# Side-chain replacements in a minibinder against Cas2

The target was the CRISPR-associated endoribonuclease Cas2 from Actinomycetes.

Target sequence: MALTVIVAYDISEDNRRARLAAVLQAYGDRIQKSVFVLSADQPLIDDLHRRARDIIDLDRDSVYFFRQCAPCWESVGVVGQATVAEPQRYWAVF

Starting binder sequence: SLKSRRQRMLRIVGRFIKELQRQLADPNEKQSPDMKRLKRKAVALFTANLLENGFTEEQIRNQ

All structures, and the effect of every sequence change, were predicted by computation rather than measured.

## L20Q

In the binder's first helix, Leu20 rested against target Gln32 and shared a backbone hydrogen bond with it. Taken alone, the L20Q mutant was predicted to bind far less tightly than the starting design. It could not be placed reliably on the target, so its contacts were unknown, but a polar amide may have been a poor substitute for leucine's hydrocarbon surface.

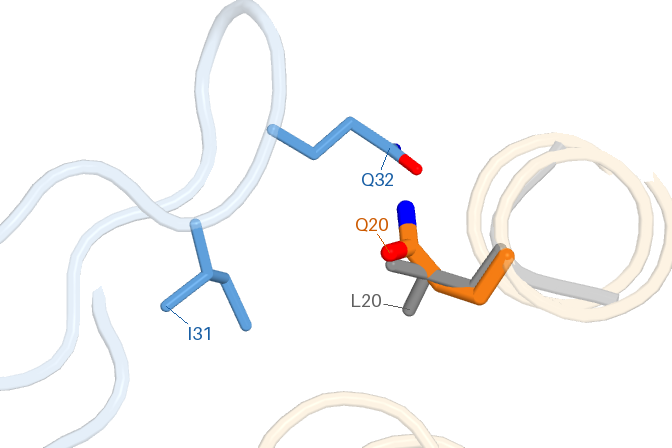
L20Q laid onto the earlier pose near target Ile31 and Gln32, with the old side chain gray, the new one orange and target residues blue. Each close-up shows one of several predicted models, with close polar atoms joined by dashes; the text follows the consensus of the predictions, so the two can differ.

## F46M

Phe46, in the binder's second helix, touched target Ile6, Ala8, Val35 and Phe66. Its replacement by methionine greatly improved predicted binding and was carried forward. Met46 retained only Ile6 and Phe66, but binder Lys39, Ala42 and Leu45 gained contacts with target Ile31, Ile6 and Gln68, respectively. The flexible chain probably let the helix settle against the target's nonpolar strand residues better than a rigid ring did.

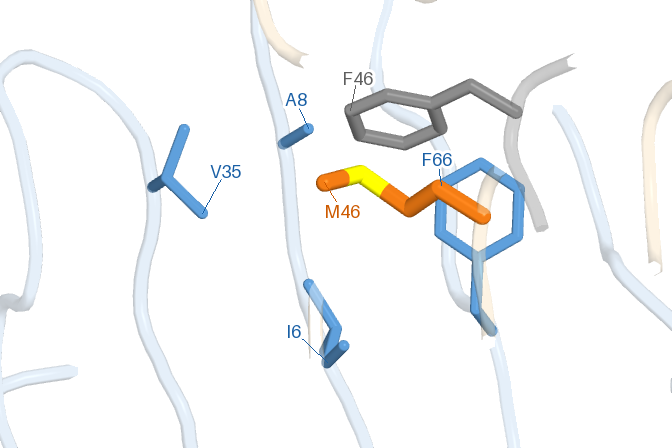
F46M with target Ile6, Ala8, Val35 and Phe66.

## E19V

Glu19 of the binder's first helix lay against target Gln32. With E19V, the binder was expected to bind less avidly than the best design so far. Valine still touched Gln32, but the pose shifted, and binder residues 16, 20 and 23 lost their hydrogen bonds to that glutamine. A β-branched residue, less suited to a helix, may have disturbed their alignment.

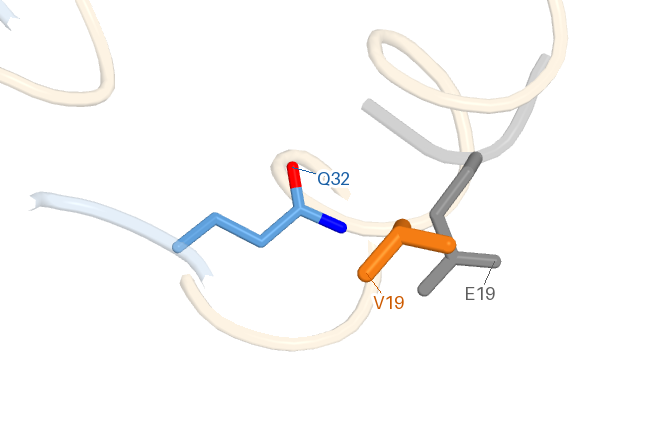
E19V beside target Gln32.

## L45T/E52A

In the binder's second helix, Leu45 touched target Ile6, Phe66, Gln68 and Trp73, while Glu52 met target Pro87 and Gln88, hydrogen bonding to the latter's backbone. The predicted affinity of L45T/E52A was an improvement over the best design so far, and both replacements were kept.

Thr45 retained Ile6 and Phe66, and Ala52 only Pro87. Binder Leu38 reached target Asp29, and binder Asn49 gained a hydrogen bond to the backbone of target Arg67. Smaller side chains may have seated the helix better, although neither replacement could be credited separately.

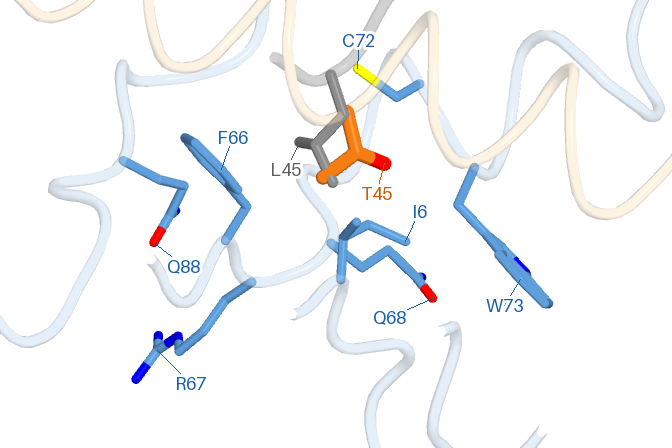
L45T with target residues including Ile6, Phe66, Gln68 and Trp73.

## K39T

Lys39, in the binder's second helix, leaned on target Ile31. On its own, K39T was predicted to leave the binder much less tightly bound than the best design so far. No dependable pose emerged. Lysine's long methylene chain can cover a nonpolar neighbor, and threonine was perhaps too short to do so.

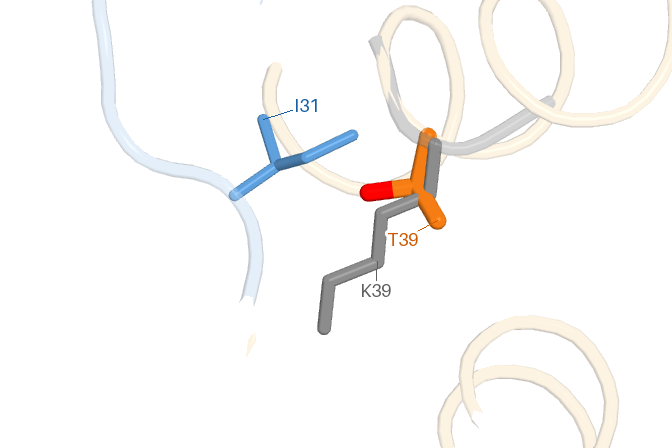
K39T laid onto the earlier pose beside target Ile31.

## L20Y

In the best design so far, binder Leu20 touched target Ile31 and Gln32 and kept its backbone hydrogen bond to the latter. Tyrosine at this position sharply worsened predicted binding. The mutant's placement was too uncertain to assign contacts, but a large ring with a polar tip may not have fitted the space that leucine occupied.

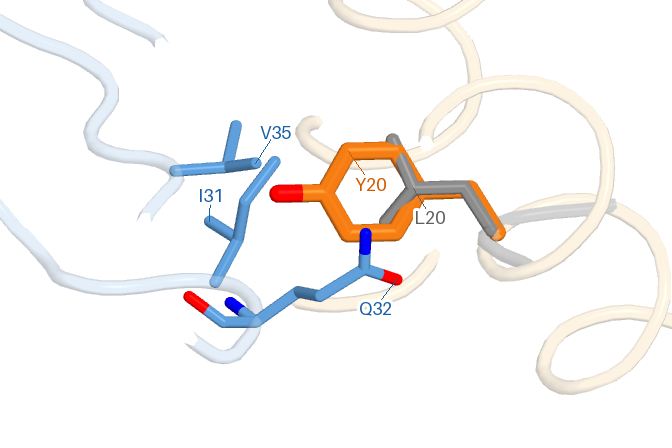
L20Y laid onto the earlier pose near target Ile31, Gln32 and Val35.

## L20W

Binder Leu20, lying against target Ile31 and Gln32, was next exchanged for tryptophan. With L20W, the binder was expected to bind far less avidly than the best design so far. The indole touched both residues, reached target Val35 and hydrogen bonded to Gln32. However, the pose shifted, separating binder Val13 from target Tyr64 and binder Phe16 from target Tyr9. The ring seemed to be accommodated at the expense of the fit along the helix.

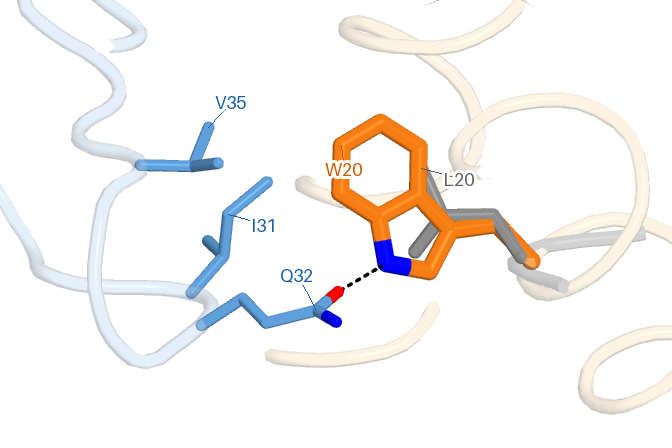
L20W near target Ile31, Gln32 and Val35, with the old binder laid onto the new pose.

## I12L/F16V

In the binder's first helix, Ile12 touched target Asp10 and Tyr64. Binder Phe16 covered target Ala8, Tyr9, Ser34 and Val35 and made a backbone hydrogen bond to Gln32. The computed affinity of I12L/F16V showed little departure from the best design so far, and the pair was not adopted.

Leu12 kept the same partners, whereas Val16 reached only Val35. The pose shifted, and binder Arg8 lost its polar bonds to target Asp10, Arg60 and Ser62. The contacts did not explain why these losses cost so little.

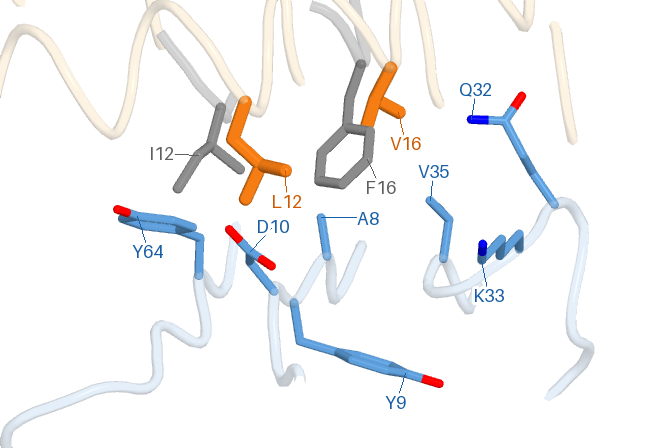
I12L/F16V with target residues including Ala8, Asp10, Val35 and Tyr64.

## L20F/T45L

Binder Leu20 adjoined target Ile31 and Gln32, and binder Thr45 adjoined target Ile6 and Phe66. Taken as a whole, the L20F/T45L mutant was predicted to bind less tightly than the best design so far. Phe20 added target Val35, and Leu45 traded Ile6 for target Gln68 and Trp73. Binder Arg8 lost its salt bridge to target Asp10, and binder Phe16 and Gln23 their hydrogen bonds to Gln32. Extra bulk at either position may have displaced these polar pairings.

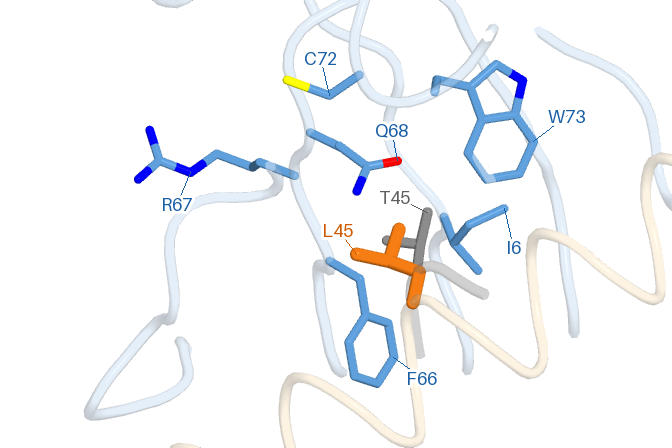
T45L with target residues including Ile6, Phe66, Gln68 and Trp73.

## R8K

Arg8, in the binder's first helix, formed a salt bridge with target Asp10 and hydrogen bonds to target Ser62 and the Arg60 backbone. Its replacement by lysine worsened predicted binding. Lys8 only grazed target Arg60, Ser62 and Tyr64. Positive charge alone appeared insufficient, probably because an amine cannot span several acceptors as arginine's broad guanidinium group can.

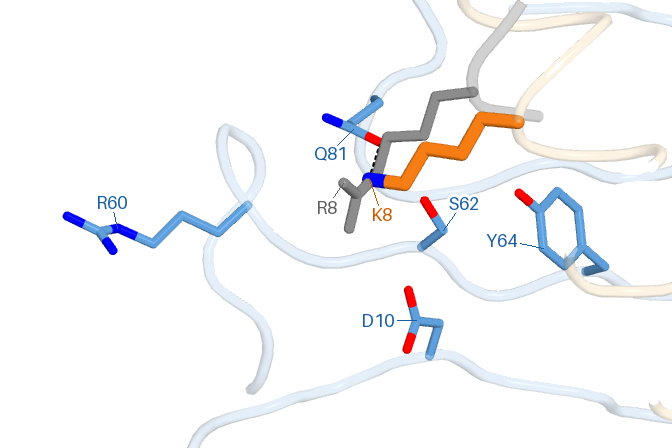
R8K with target Asp10, Arg60, Ser62, Tyr64 and Gln81.

## A44R/M46V

In the binder's second helix, Ala44 had no consistent partner, while Met46 lay against target Ile6 and Phe66. With A44R/M46V, the binder was expected to bind far less avidly than the best design so far. Its position on the target could not be established. Valine may have lacked methionine's reach, but harm from the added arginine could not be excluded.

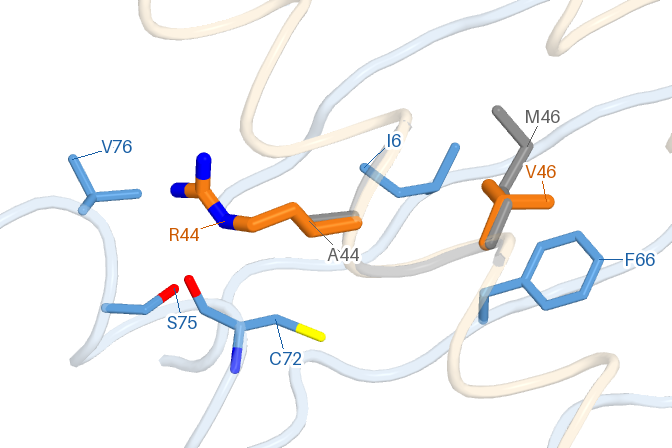
A44R/M46V laid onto the earlier pose near target Ile6, Phe66, Cys72, Ser75 and Val76.

## F16A/D34R

Binder Phe16 covered target Ala8, Tyr9, Ser34 and Val35, whereas Asp34 in the binder's second helix made no lasting contact. The predicted affinity of F16A/D34R was about level with the best design so far, which was retained. Ala16 merely brushed target Gln32 and Val35, and binder Leu20 and Gln23 lost their hydrogen bonds to Gln32. Arg34 formed a salt bridge with target Asp29. Either this offset the losses, or the phenyl ring had contributed less than its contacts suggested.

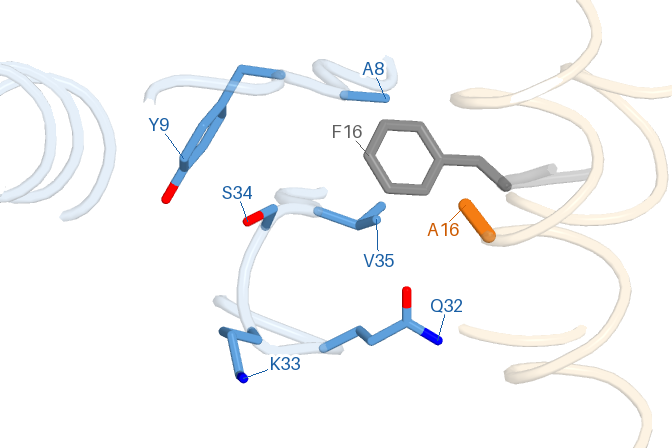
F16A with target residues including Ala8, Tyr9, Gln32 and Val35.

## R8N/A44L

Binder Arg8 bonded to target Asp10, Arg60 and Ser62, while binder Ala44 had no regular contact. Taken together, R8N and A44L were predicted to give looser binding than the best design so far. Asn8 only skimmed target Tyr64, and Leu44 reached target Trp73. Short, neutral asparagine could not reproduce arginine's bonds, and the new nonpolar contact apparently did not make up for them.

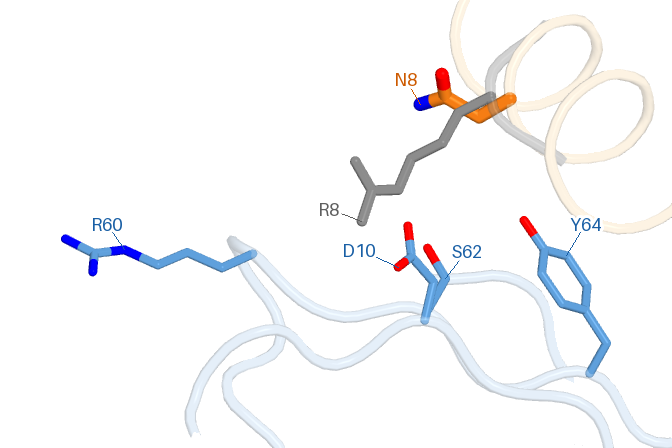
R8N with target Asp10, Arg60, Ser62 and Tyr64.

## K41I

Lys41, in the binder's second helix, had no persistent target contact in the best design so far. Its replacement by isoleucine improved predicted binding and was carried forward. Ile41 made only glancing contact with target Thr4 and Gln68, but the pose shifted. Binder Leu2 and Arg6 now met target Phe94, and binder Thr45 reached Gln68. The benefit may have come more from this repositioning than from isoleucine's own contacts.

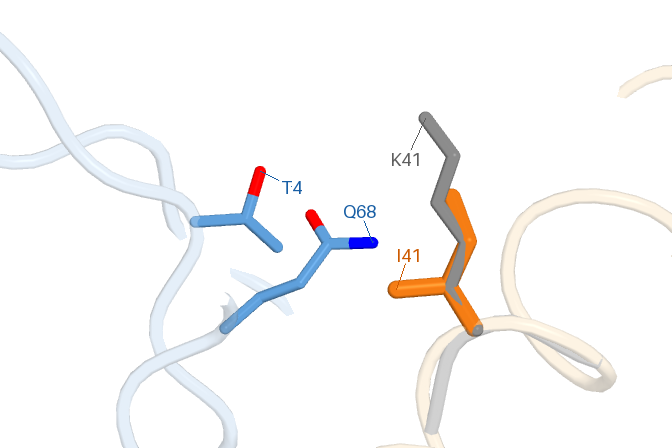
K41I near target Thr4 and Gln68, with the old binder laid onto the new pose.

## R5W/I12H

In the binder's first helix, Arg5 lay along target Gln81 and Thr83, and Ile12 against target Asp10 and Tyr64. With R5W/I12H, the binder was expected to bind much less avidly than the best design so far.

Trp5 moved to target Gln88 and Trp91, and His12 hydrogen bonded to Asp10 and Tyr64. Binder Arg8 lost its salt bridge, and binder Leu2 and Arg6 left target Phe94. Histidine may have competed for Asp10, or tryptophan may have dislodged the start of the helix.

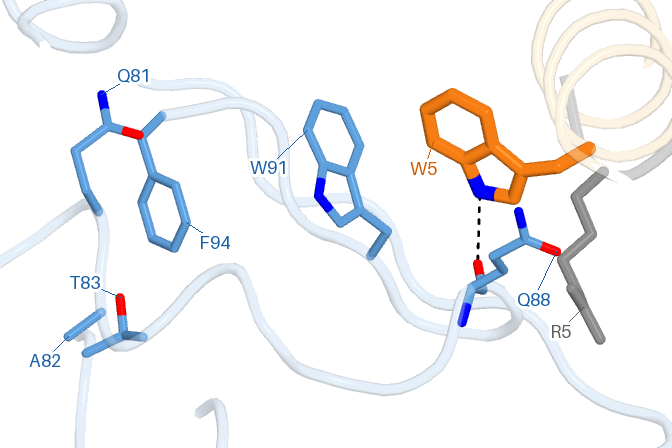
R5W with target residues including Gln81, Thr83, Gln88, Trp91 and Phe94.

## R8G/I41M

Binder Arg8 bonded to target Asp10, Arg60 and Ser62 and also touched Gln81, while binder Ile41 grazed target Thr4 and Gln68. The computed affinity of R8G/I41M marked a steep decline from the best design so far. Met41 engaged Thr4 and Gln68 more fully, but Gly8 scarcely reached target Tyr64. Loss of arginine's bonds was a likely cause, perhaps compounded by glycine's tendency to loosen helices, although the replacements were not separated.

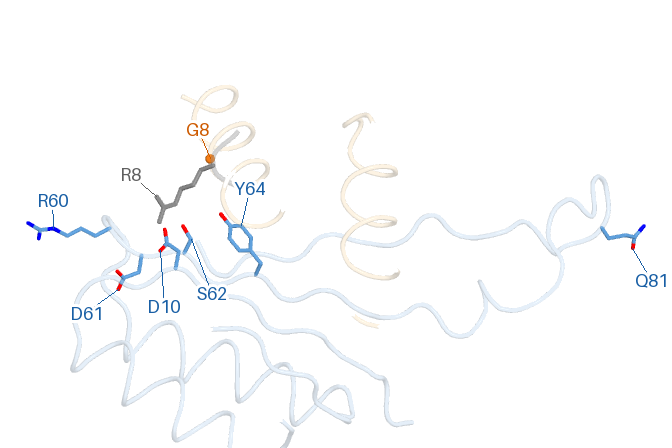
R8G with target Asp10, Arg60, Asp61, Ser62, Tyr64 and Gln81.

## T45L/N49S

In the binder's second helix, Thr45 touched target Ile6, Phe66 and Gln68, and Asn49 touched target Phe66 and Val76. The T45L/N49S mutant was predicted to bind far less tightly than the best design so far. Leu45 exchanged Phe66 for target Trp73, Ser49 kept only Phe66, and more distant contacts with target Phe94 and Asp29 were lost. The bulkier leucine, the shorter serine or both may have altered how the helix sat.

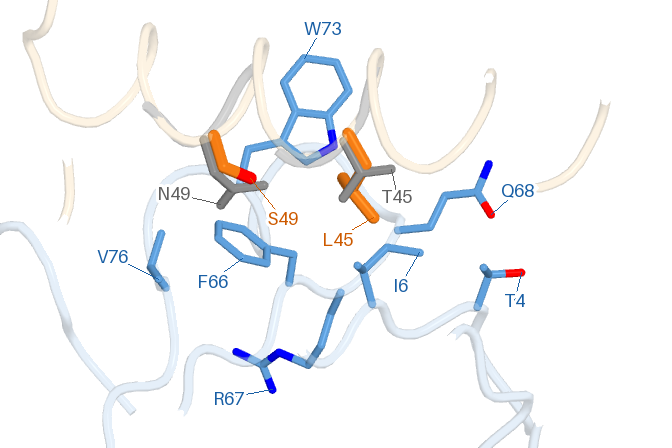
T45L/N49S with target residues including Ile6, Phe66, Gln68, Trp73 and Val76.

## L2I

Leu2, near the binder's amino terminus, rested on target Phe94. Its replacement by isoleucine left predicted binding about the same and was not kept. Ile2 found no stable partner, and binder Arg6 also parted from Phe94. These peripheral contacts therefore seemed to contribute little, and probably did not by themselves explain the effect of K41I.

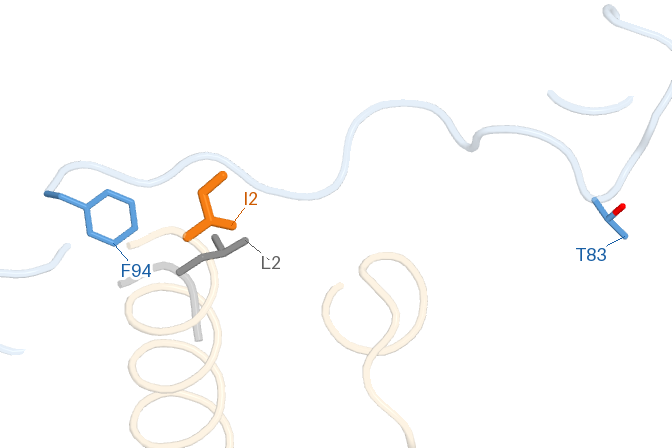
L2I with target Thr83 and Phe94.

## The final design and the target's preferences

The best design overall carried K41I/L45T/F46M/E52A and was predicted to bind far more tightly than the starting design, with a confidently modelled interface.

Final binder sequence: SLKSRRQRMLRIVGRFIKELQRQLADPNEKQSPDMKRLKRIAVATMTANLLANGFTEEQIRNQ

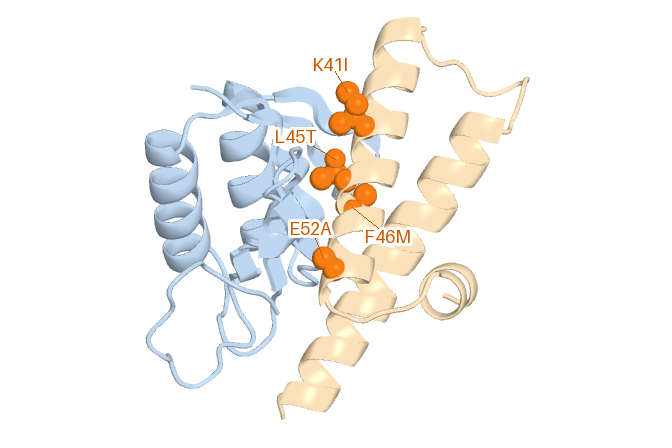
The final complex, with the target pale blue, the binder pale orange and the side chains of K41I/L45T/F46M/E52A as orange spheres.

In the binder's first helix, the predictions favored arginine at position 8, bonded to target Asp10, Ser62 and the Arg60 backbone, where even lysine fell short. Near target Ile31 and Gln32, they favored leucine at 20 over polar or aromatic side chains, and glutamate over valine at 19. Binder Leu2 tolerated isoleucine, and binder Phe16 tolerated smaller residues, at least alongside another replacement.

In the second helix, they favored flexible, nonpolar methionine at 46 against target Ile6 and Phe66, lysine's long chain at 39 against target Ile31, and isoleucine over lysine at 41. Threonine at 45, asparagine at 49 and alanine at 52 were supported only by paired replacements.

The predictions chiefly disfavored shortening binder Arg8 or Lys39 and placing aromatic rings at 20 or 46. They favored moderately sized nonpolar side chains at those two positions, even where a larger ring touched more of the target.